# Substitutions in a minibinder against a DUF302 protein

The target is a DUF302 domain-containing protein from Bacteroidota.

Target sequence: MKAKGVTIRKSKYAVKETIDRLQSFIEQHGATTYARINQQEEVNNTGGHLLPLEFILFGNPAAGGPIMKNNPLVALELPLKVIAWEDYNQKVWLAYNEGNYIEERYALPHQQGSPLYLDHVIDMILND

Starting binder: SEAAHQARKKTFVKAINFGLMPNPPEEAEKLLPEIREFLMDYVRNGAAEEEEVDEAVEEVREAERAQ

Computed backbone of the complex, before any changes:
């Protein structure tokens, strides 16, 4: 499975714990969690069936505001978002948009260490 | 007011920590001046005082050094 501009990472944790660890880490680092959606529960409530899948939406308005002020189209990508899911082989994965993809798509200056680049954050919550 | 000053400082402390979040802790001293300059947009637009930004930067710097 692949998509342009998306990084996929393996998690040794269940889907809920993967997102719990991410939510705890980002909230300890000045983020607000705007939404957390249990997509499996939402689909199952319709009578459908989905393996575990969760979505989390988070950011910091003071950090994001100036970016969106100069280019409101960036609000399609901010606040930041991450998904985690379990596949049919019971492996758990996590995915997020790559920082360079967002920068290129919305003509933002390249800033490798900006919050658009989640790689270190994900390393911390998956390898600890 | 003092309450509003402290509320804005707390907002900036959160924003600074969010700005540092994607980086290893040892990068904080290098990154703090850049994050400060980013937050100066609020001062230039009259939404905050420079002292509130600088106090927030120093609070984060002290917390990073204590770890």

All structures and binding effects here are computed with a model, not measured.

## 1. M21P+D41E+N45S

Binder Met21, in helix 1, rests against target Ile26, His29 and Val121. In binder helix 2, Asp41 has no steady partner and Asn45 grazes target Lys69. With M21P+D41E+N45S, predicted binding comes out far weaker than for the starting design, which remains the current lead.

No reliable pose emerges. Proline probably disturbs the helix and removes hydrophobic packing, though its effect is not isolated.

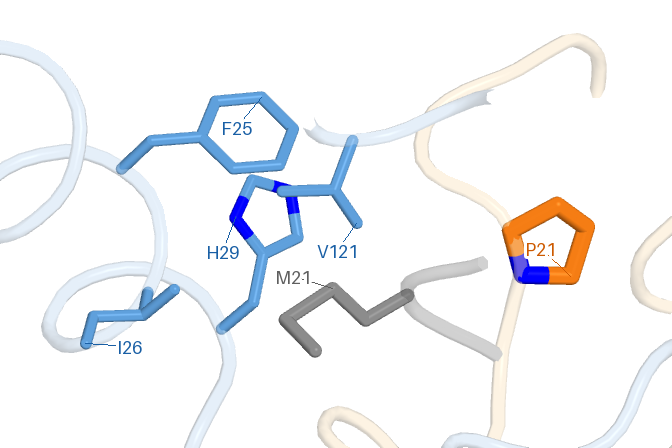
M21P laid onto the earlier design's pose, with the old side chain gray, the new one orange, and target Phe25, Ile26, His29 and Val121 blue. These views use one predicted model apiece and draw its polar contacts as dashes; the text goes by what most predictions agree on, which may be fewer bonds.

## 2. Y42F

Binder Tyr42, in helix 2, hydrogen-bonds to the backbone of target Ala62 and lies against Ala62 and Pro66. The Y42F binder is predicted to hold the target about as tightly as the current lead, and is not adopted.

Phenylalanine keeps only the Ala62 packing, suggesting that the hydroxyl's hydrogen bond adds little here.

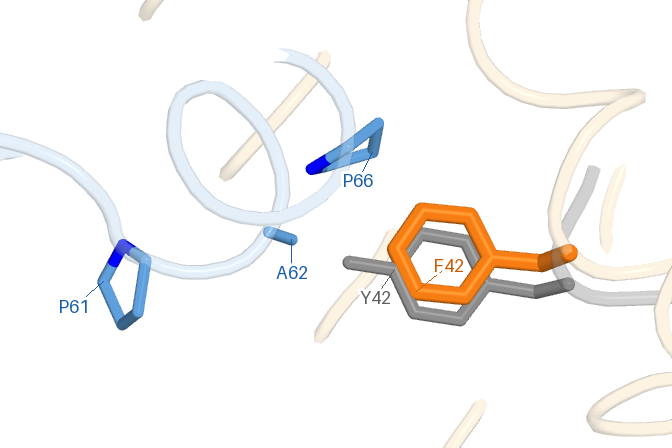
Y42F beside target Pro61, Ala62 and Pro66.

## 3. A15Y+D41N

Binder Ala15, in helix 1, lightly brushes target Asn60 and Ala62, while binder Asp41 lacks a stable contact. Variant A15Y+D41N is predicted to be affinity-lowering and is dropped.

Its placement on the target is uncertain. Tyrosine may be too bulky for alanine's space, although losing the charge at position 41 could also matter.

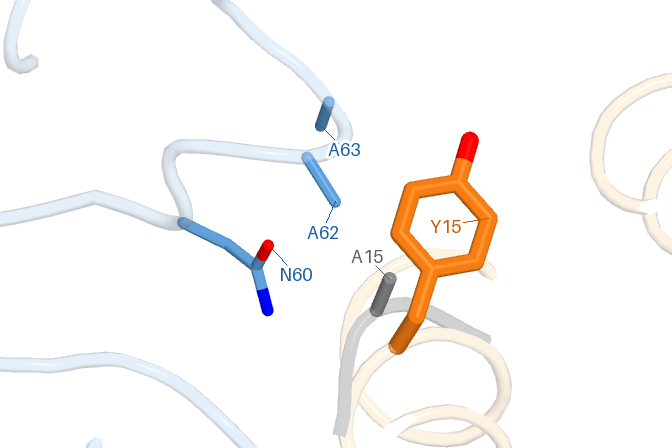
A15Y near target Asn60, Ala62 and Ala63.

## 4. N23A

Binder loop residue Asn23 sits against target Gly113 and hydrogen-bonds to its backbone. With N23A, computed binding comes out weaker than for the current lead, so Asn23 stays.

Alanine only skims target His120, and binder Asn17 loses target His29. Binder Ala15 gains packing with target Ala62, and binder Asp41 gains target Pro66 and a salt bridge to Lys69. These gains apparently cannot replace the loop's polar anchor.

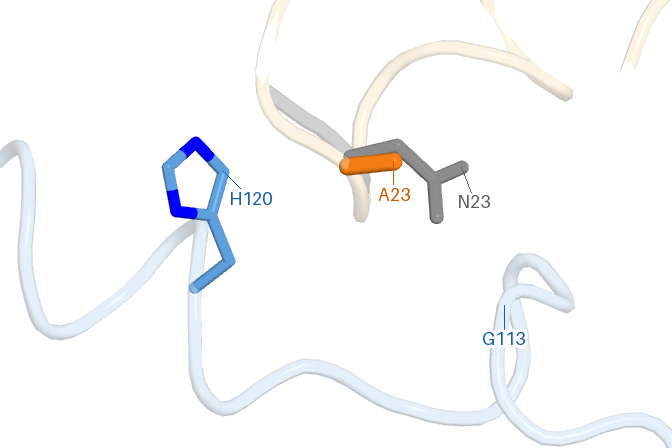
N23A with target Gly113 and His120.

## 5. P22A

Binder Pro22, at the end of helix 1, lies against target Gly113, Ser114 and Pro115. The P22A binder is modelled as binding more tightly and becomes the current lead.

Alanine makes only glancing contact with those residues and with target Tyr117, His120 and Val121, while binder Pro24 now meets His120. Removing proline's backbone constraint may let the adjoining binder loop settle more favorably.

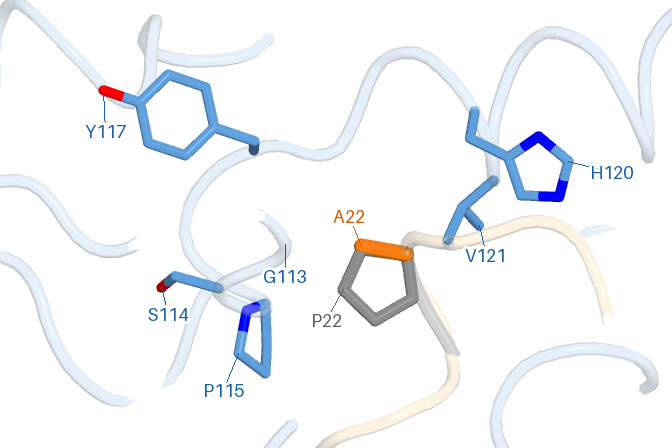
P22A among target Gly113, Ser114, Pro115, Tyr117, His120 and Val121.

## 6. F18T

Binder Phe18, in helix 1, shares a backbone-to-backbone hydrogen bond with target His29 and contacts Gly30, Ala31, Gly59, Asn60, Ala63 and Pro115. Variant F18T is predicted to be strongly affinity-lowering and is discarded.

The modelled complex is unreliable. A short, polar threonine probably cannot cover the surface of small residues that accommodates the flat ring.

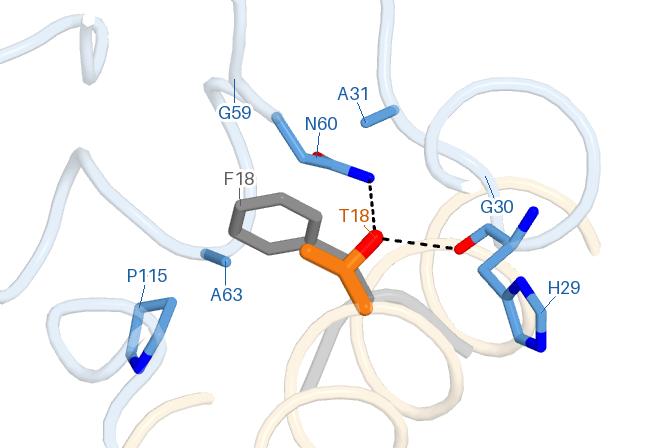
F18T amid target His29, Gly30, Ala31, Gly59, Asn60, Ala63 and Pro115.

## 7. A22I+D41H

Binder Ala22 skims the target loop around Pro115 and nearby His120 and Val121, and binder Asp41 now grazes target Pro66 and Lys69. With A22I+D41H, predicted binding comes out much weaker than for the current lead, and neither substitution is kept.

No dependable contacts can be read. Isoleucine branches close to the backbone and may fit this helix end poorly, or histidine may be unsuitable beside target Lys69.

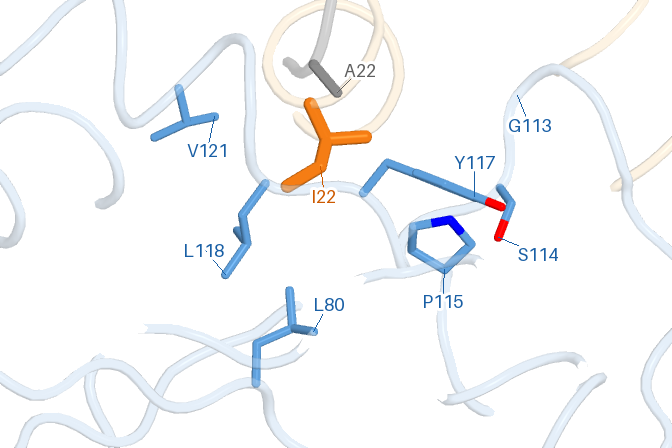
A22I facing target Leu80, Pro115, Leu118 and Val121.

## 8. A15V+N17L

In helix 1, binder Ala15 is just within reach of target Asn60, Ala62 and Ala63, and binder Asn17 leans on target His29. Carrying A15V+N17L, the binder is expected to bind far more loosely, so the current lead stands.

There is no trustworthy pose. Both larger residues at position 15 accompany losses, which hints at crowding, but neither is tested alone.

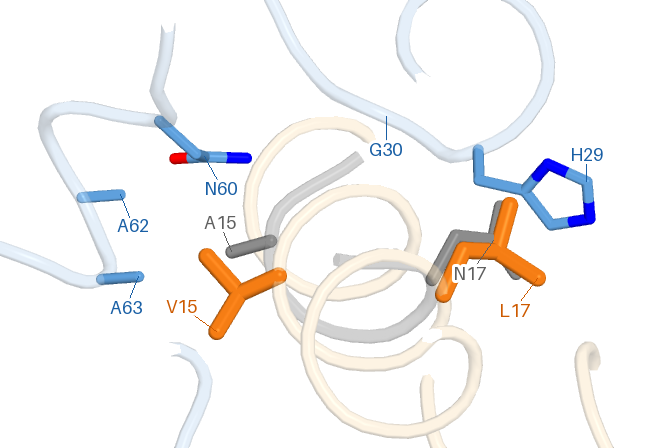
A15V+N17L near target His29, Gly30, Asn60, Ala62 and Ala63.

## 9. N45R

Binder Asn45, in helix 2, makes marginal contact with target Lys69. Variant N45R is computed to be strongly affinity-lowering and is set aside.

Arginine presses against Lys69, bringing like charges together, and repulsion is the likely cost. Elsewhere, binder Met21 gains target Phe25, binder Leu31 gains target Gln112, and binder Asn17 loses target His29.

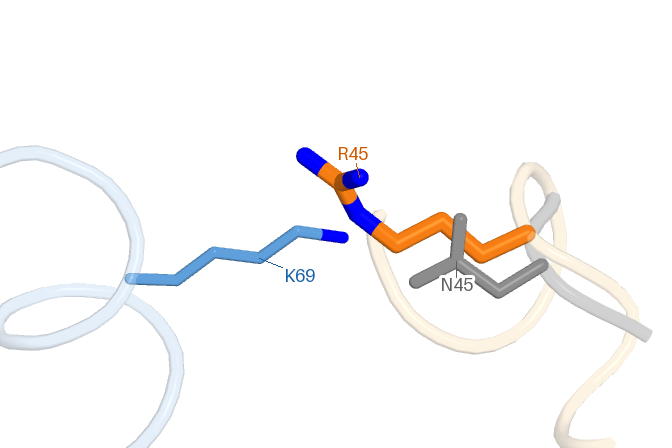
N45R next to target Lys69.

## 10. F18Y+E34V+N45D

Binder Phe18 occupies the patch around target Gly30 and Gly59. In binder helix 2, Glu34 has no consistent partner and Asn45 brushes target Lys69. With F18Y+E34V+N45D, predicted binding comes out stronger, and all three join P22A in the current lead.

Binder Tyr18 keeps phenylalanine's contacts, Val34 grazes target Gln111, and Asp45 forms a salt bridge with target Lys69. Charge pairing is a plausible explanation given the arginine result, but the substitutions' separate shares are unknown.

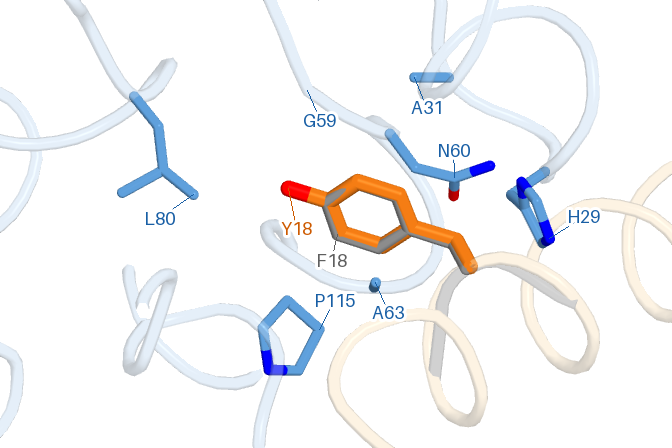
F18Y among target His29, Ala31, Gly59, Asn60, Ala63, Leu80 and Pro115.

## 11. Y18N+M21T

Binder Tyr18 spans the patch around target Gly30, Gly59 and Pro115, while binder Met21 meets target Ile26, His29 and Val121. The Y18N+M21T binder is predicted to bind much more loosely than the current lead and is not retained.

No convincing binding arrangement appears. Both replacements are smaller and more polar, so they probably strip away central hydrophobic packing.

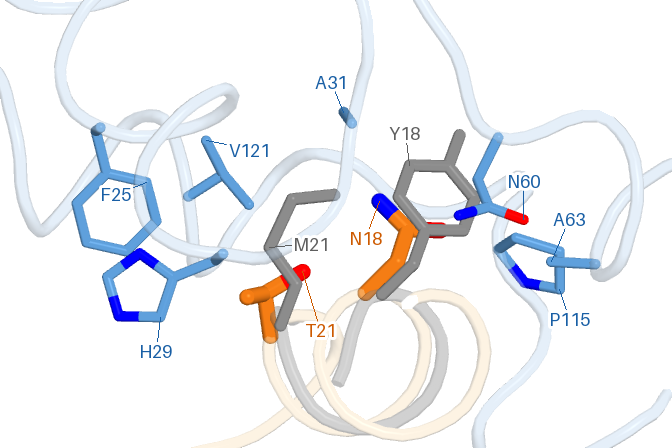
Y18N+M21T with target Phe25, His29, Ala31, Asn60, Ala63, Pro115 and Val121.

## 12. Y18W+M21F+L39R

Binder Tyr18 and Met21 both engage target His29 and its surroundings, and binder Leu39, in helix 2, just reaches target Ala62. Variant Y18W+M21F+L39R is modelled as sharply affinity-lowering, leaving the current lead unchanged.

The pose is too uncertain to interpret. Larger rings may overfill the site, or arginine may disrupt packing between the binder's helices.

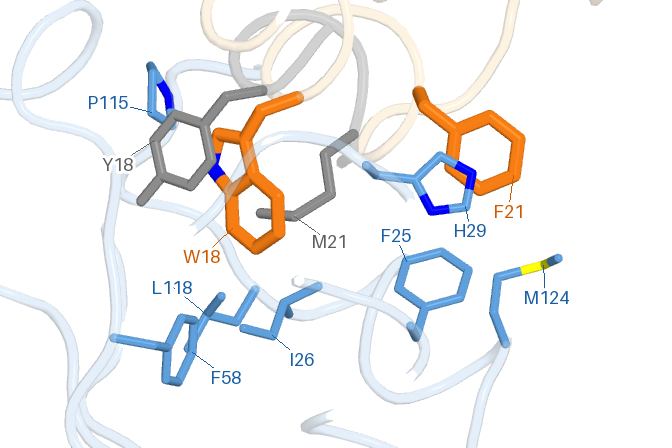
Y18W+M21F near target Phe25, Ile26, His29, Phe58, Pro115, Leu118 and Met124.

## 13. Y18S

Binder Tyr18 covers target Gly30, Ala31, Gly59, Asn60, Ala63 and Pro115, and its backbone hydrogen-bonds to that of His29. With Y18S, computed binding comes out far weaker than for the current lead, so tyrosine stays.

The variant cannot be placed reliably. Serine offers a hydroxyl without a ring, as threonine does, and the two results together point to the ring as the important feature.

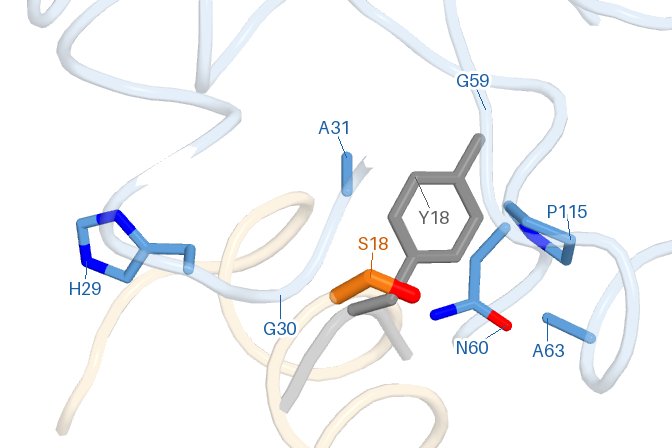
Y18S amid target His29, Gly30, Ala31, Gly59, Asn60, Ala63 and Pro115.

## 14. T11I+D41E+Y42F

Binder Thr11, in helix 1, skims target Ala62. Binder Asp41 now rests on target Pro66 and forms a salt bridge with Lys69, while binder Tyr42 contacts target Pro66 and Ala62, hydrogen-bonding to the latter. The T11I+D41E+Y42F binder is expected to bind about as well as the current lead, which is retained.

Binder Ile11 remains peripheral, Glu41 keeps the salt bridge but loses its packing, and Phe42 keeps its packing without the hydrogen bond. Binder Lys14 gains a hydrogen bond to target Thr32. These changes may be minor or may cancel.

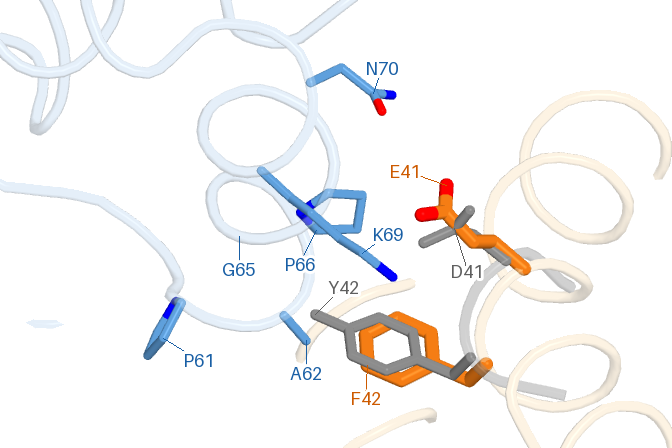
D41E+Y42F beside target Pro61, Ala62, Gly65, Pro66, Lys69 and Asn70.

## 15. A22F+F38E

Binder Ala22 has only light contacts around target Pro115 and Val121. Binder Phe38, in helix 2, lies against target Ala63, Pro66 and Ile67. Variant A22F+F38E is predicted to be affinity-enhancing and becomes the current lead.

The new Phe22 nestles among target Leu80, Pro115, Leu118 and Val121, whereas Glu38 merely brushes target Pro66 and Gln111. Binder Ala15 gains target Ala62, binder Leu31 gains target Gln112 and Gly113, and binder Tyr18 loses target Pro115. The ring plausibly fills a hydrophobic pocket that alanine leaves open and isoleucine may be the wrong shape for, though F38E could also contribute.

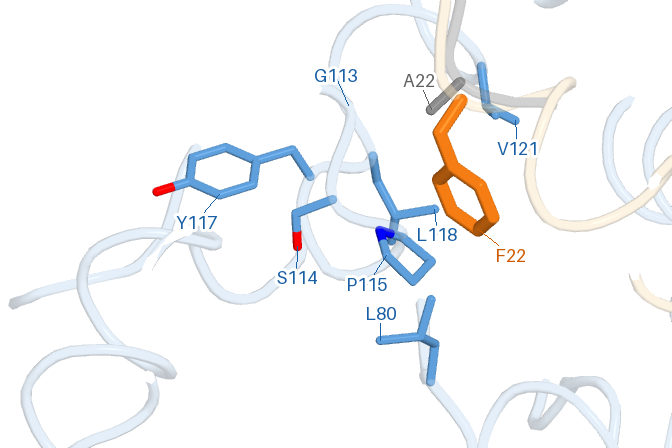
A22F facing target Leu80, Pro115, Leu118 and Val121.

## 16. E38F+D41E+Y42F

Binder Glu38 grazes target Pro66 and Gln111, binder Asp41 engages target Pro66 and Lys69, and binder Tyr42 meets target Ala62 and Pro66. With E38F+D41E+Y42F, predicted binding comes out weaker than for the current lead, and the variant is dropped.

The restored Phe38 lies against target Gln111 instead of its former partners. Binder Glu41 preserves aspartate's contacts, Phe42 keeps only its packing with target Ala62, and binder Ala15 loses Ala62. Since D41E+Y42F is tolerated in variant 14, E38F is the likelier cause, but the backgrounds differ.

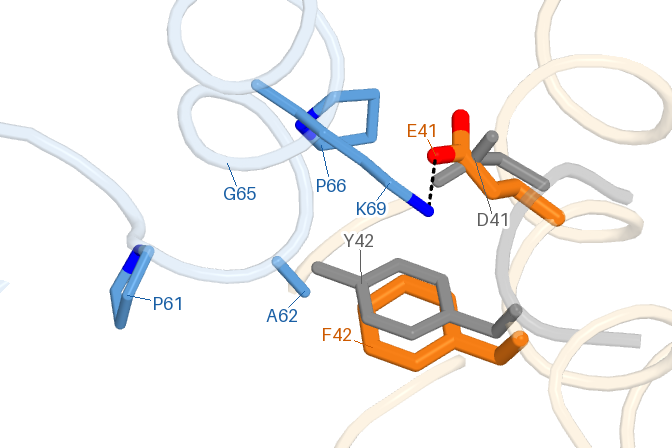
D41E+Y42F with target Pro61, Ala62, Gly65, Pro66 and Lys69.

## What the target wants from a binder

The best design is variant 15, carrying F18Y+P22F+E34V+F38E+N45D relative to the start. Its predicted binding is far stronger than the starting design's, and its interface is modelled with confidence.

Final binder: SEAAHQARKKTFVKAINYGLMFNPPEEAEKLLPVIREELMDYVRDGAAEEEEVDEAVEEVREAERAQ

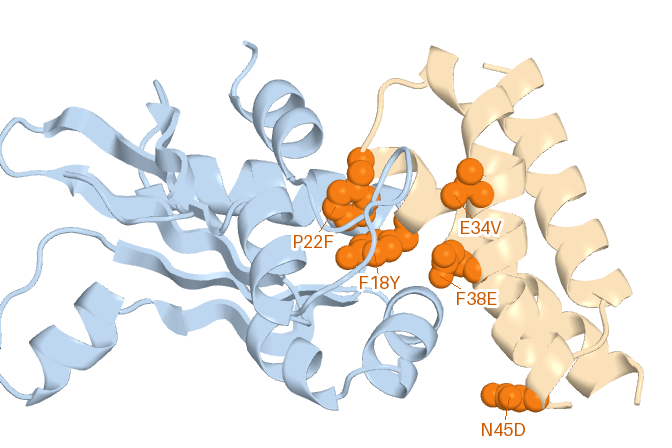
The final complex, with the target pale blue, the binder pale orange and side chains that differ from the start as orange spheres.

The predictions favor a hydrophobic center on binder helix 1. Position 18 suits phenylalanine or tyrosine against target Gly30, Ala31 and Gly59. Methionine at 21 covers target Phe25, Ile26, His29 and Val121, and phenylalanine at 22 reaches target Leu80 and Leu118, although neither choice is tested in isolation.

Around this center, they favor asparagine at binder position 23 to hydrogen-bond with the backbone of target Gly113, and acidic side chains at 41 and 45 to pair with target Lys69. Binder position 42 places a ring on target Ala62, and its hydroxyl appears optional.

The clearest things to avoid in the binder are small polar residues at 18, alanine at 23 and a positive charge at 45. On the less certain evidence of combined substitutions, the predictions also disfavor enlarging Ala15, replacing Met21, tryptophan at 18 and isoleucine at 22.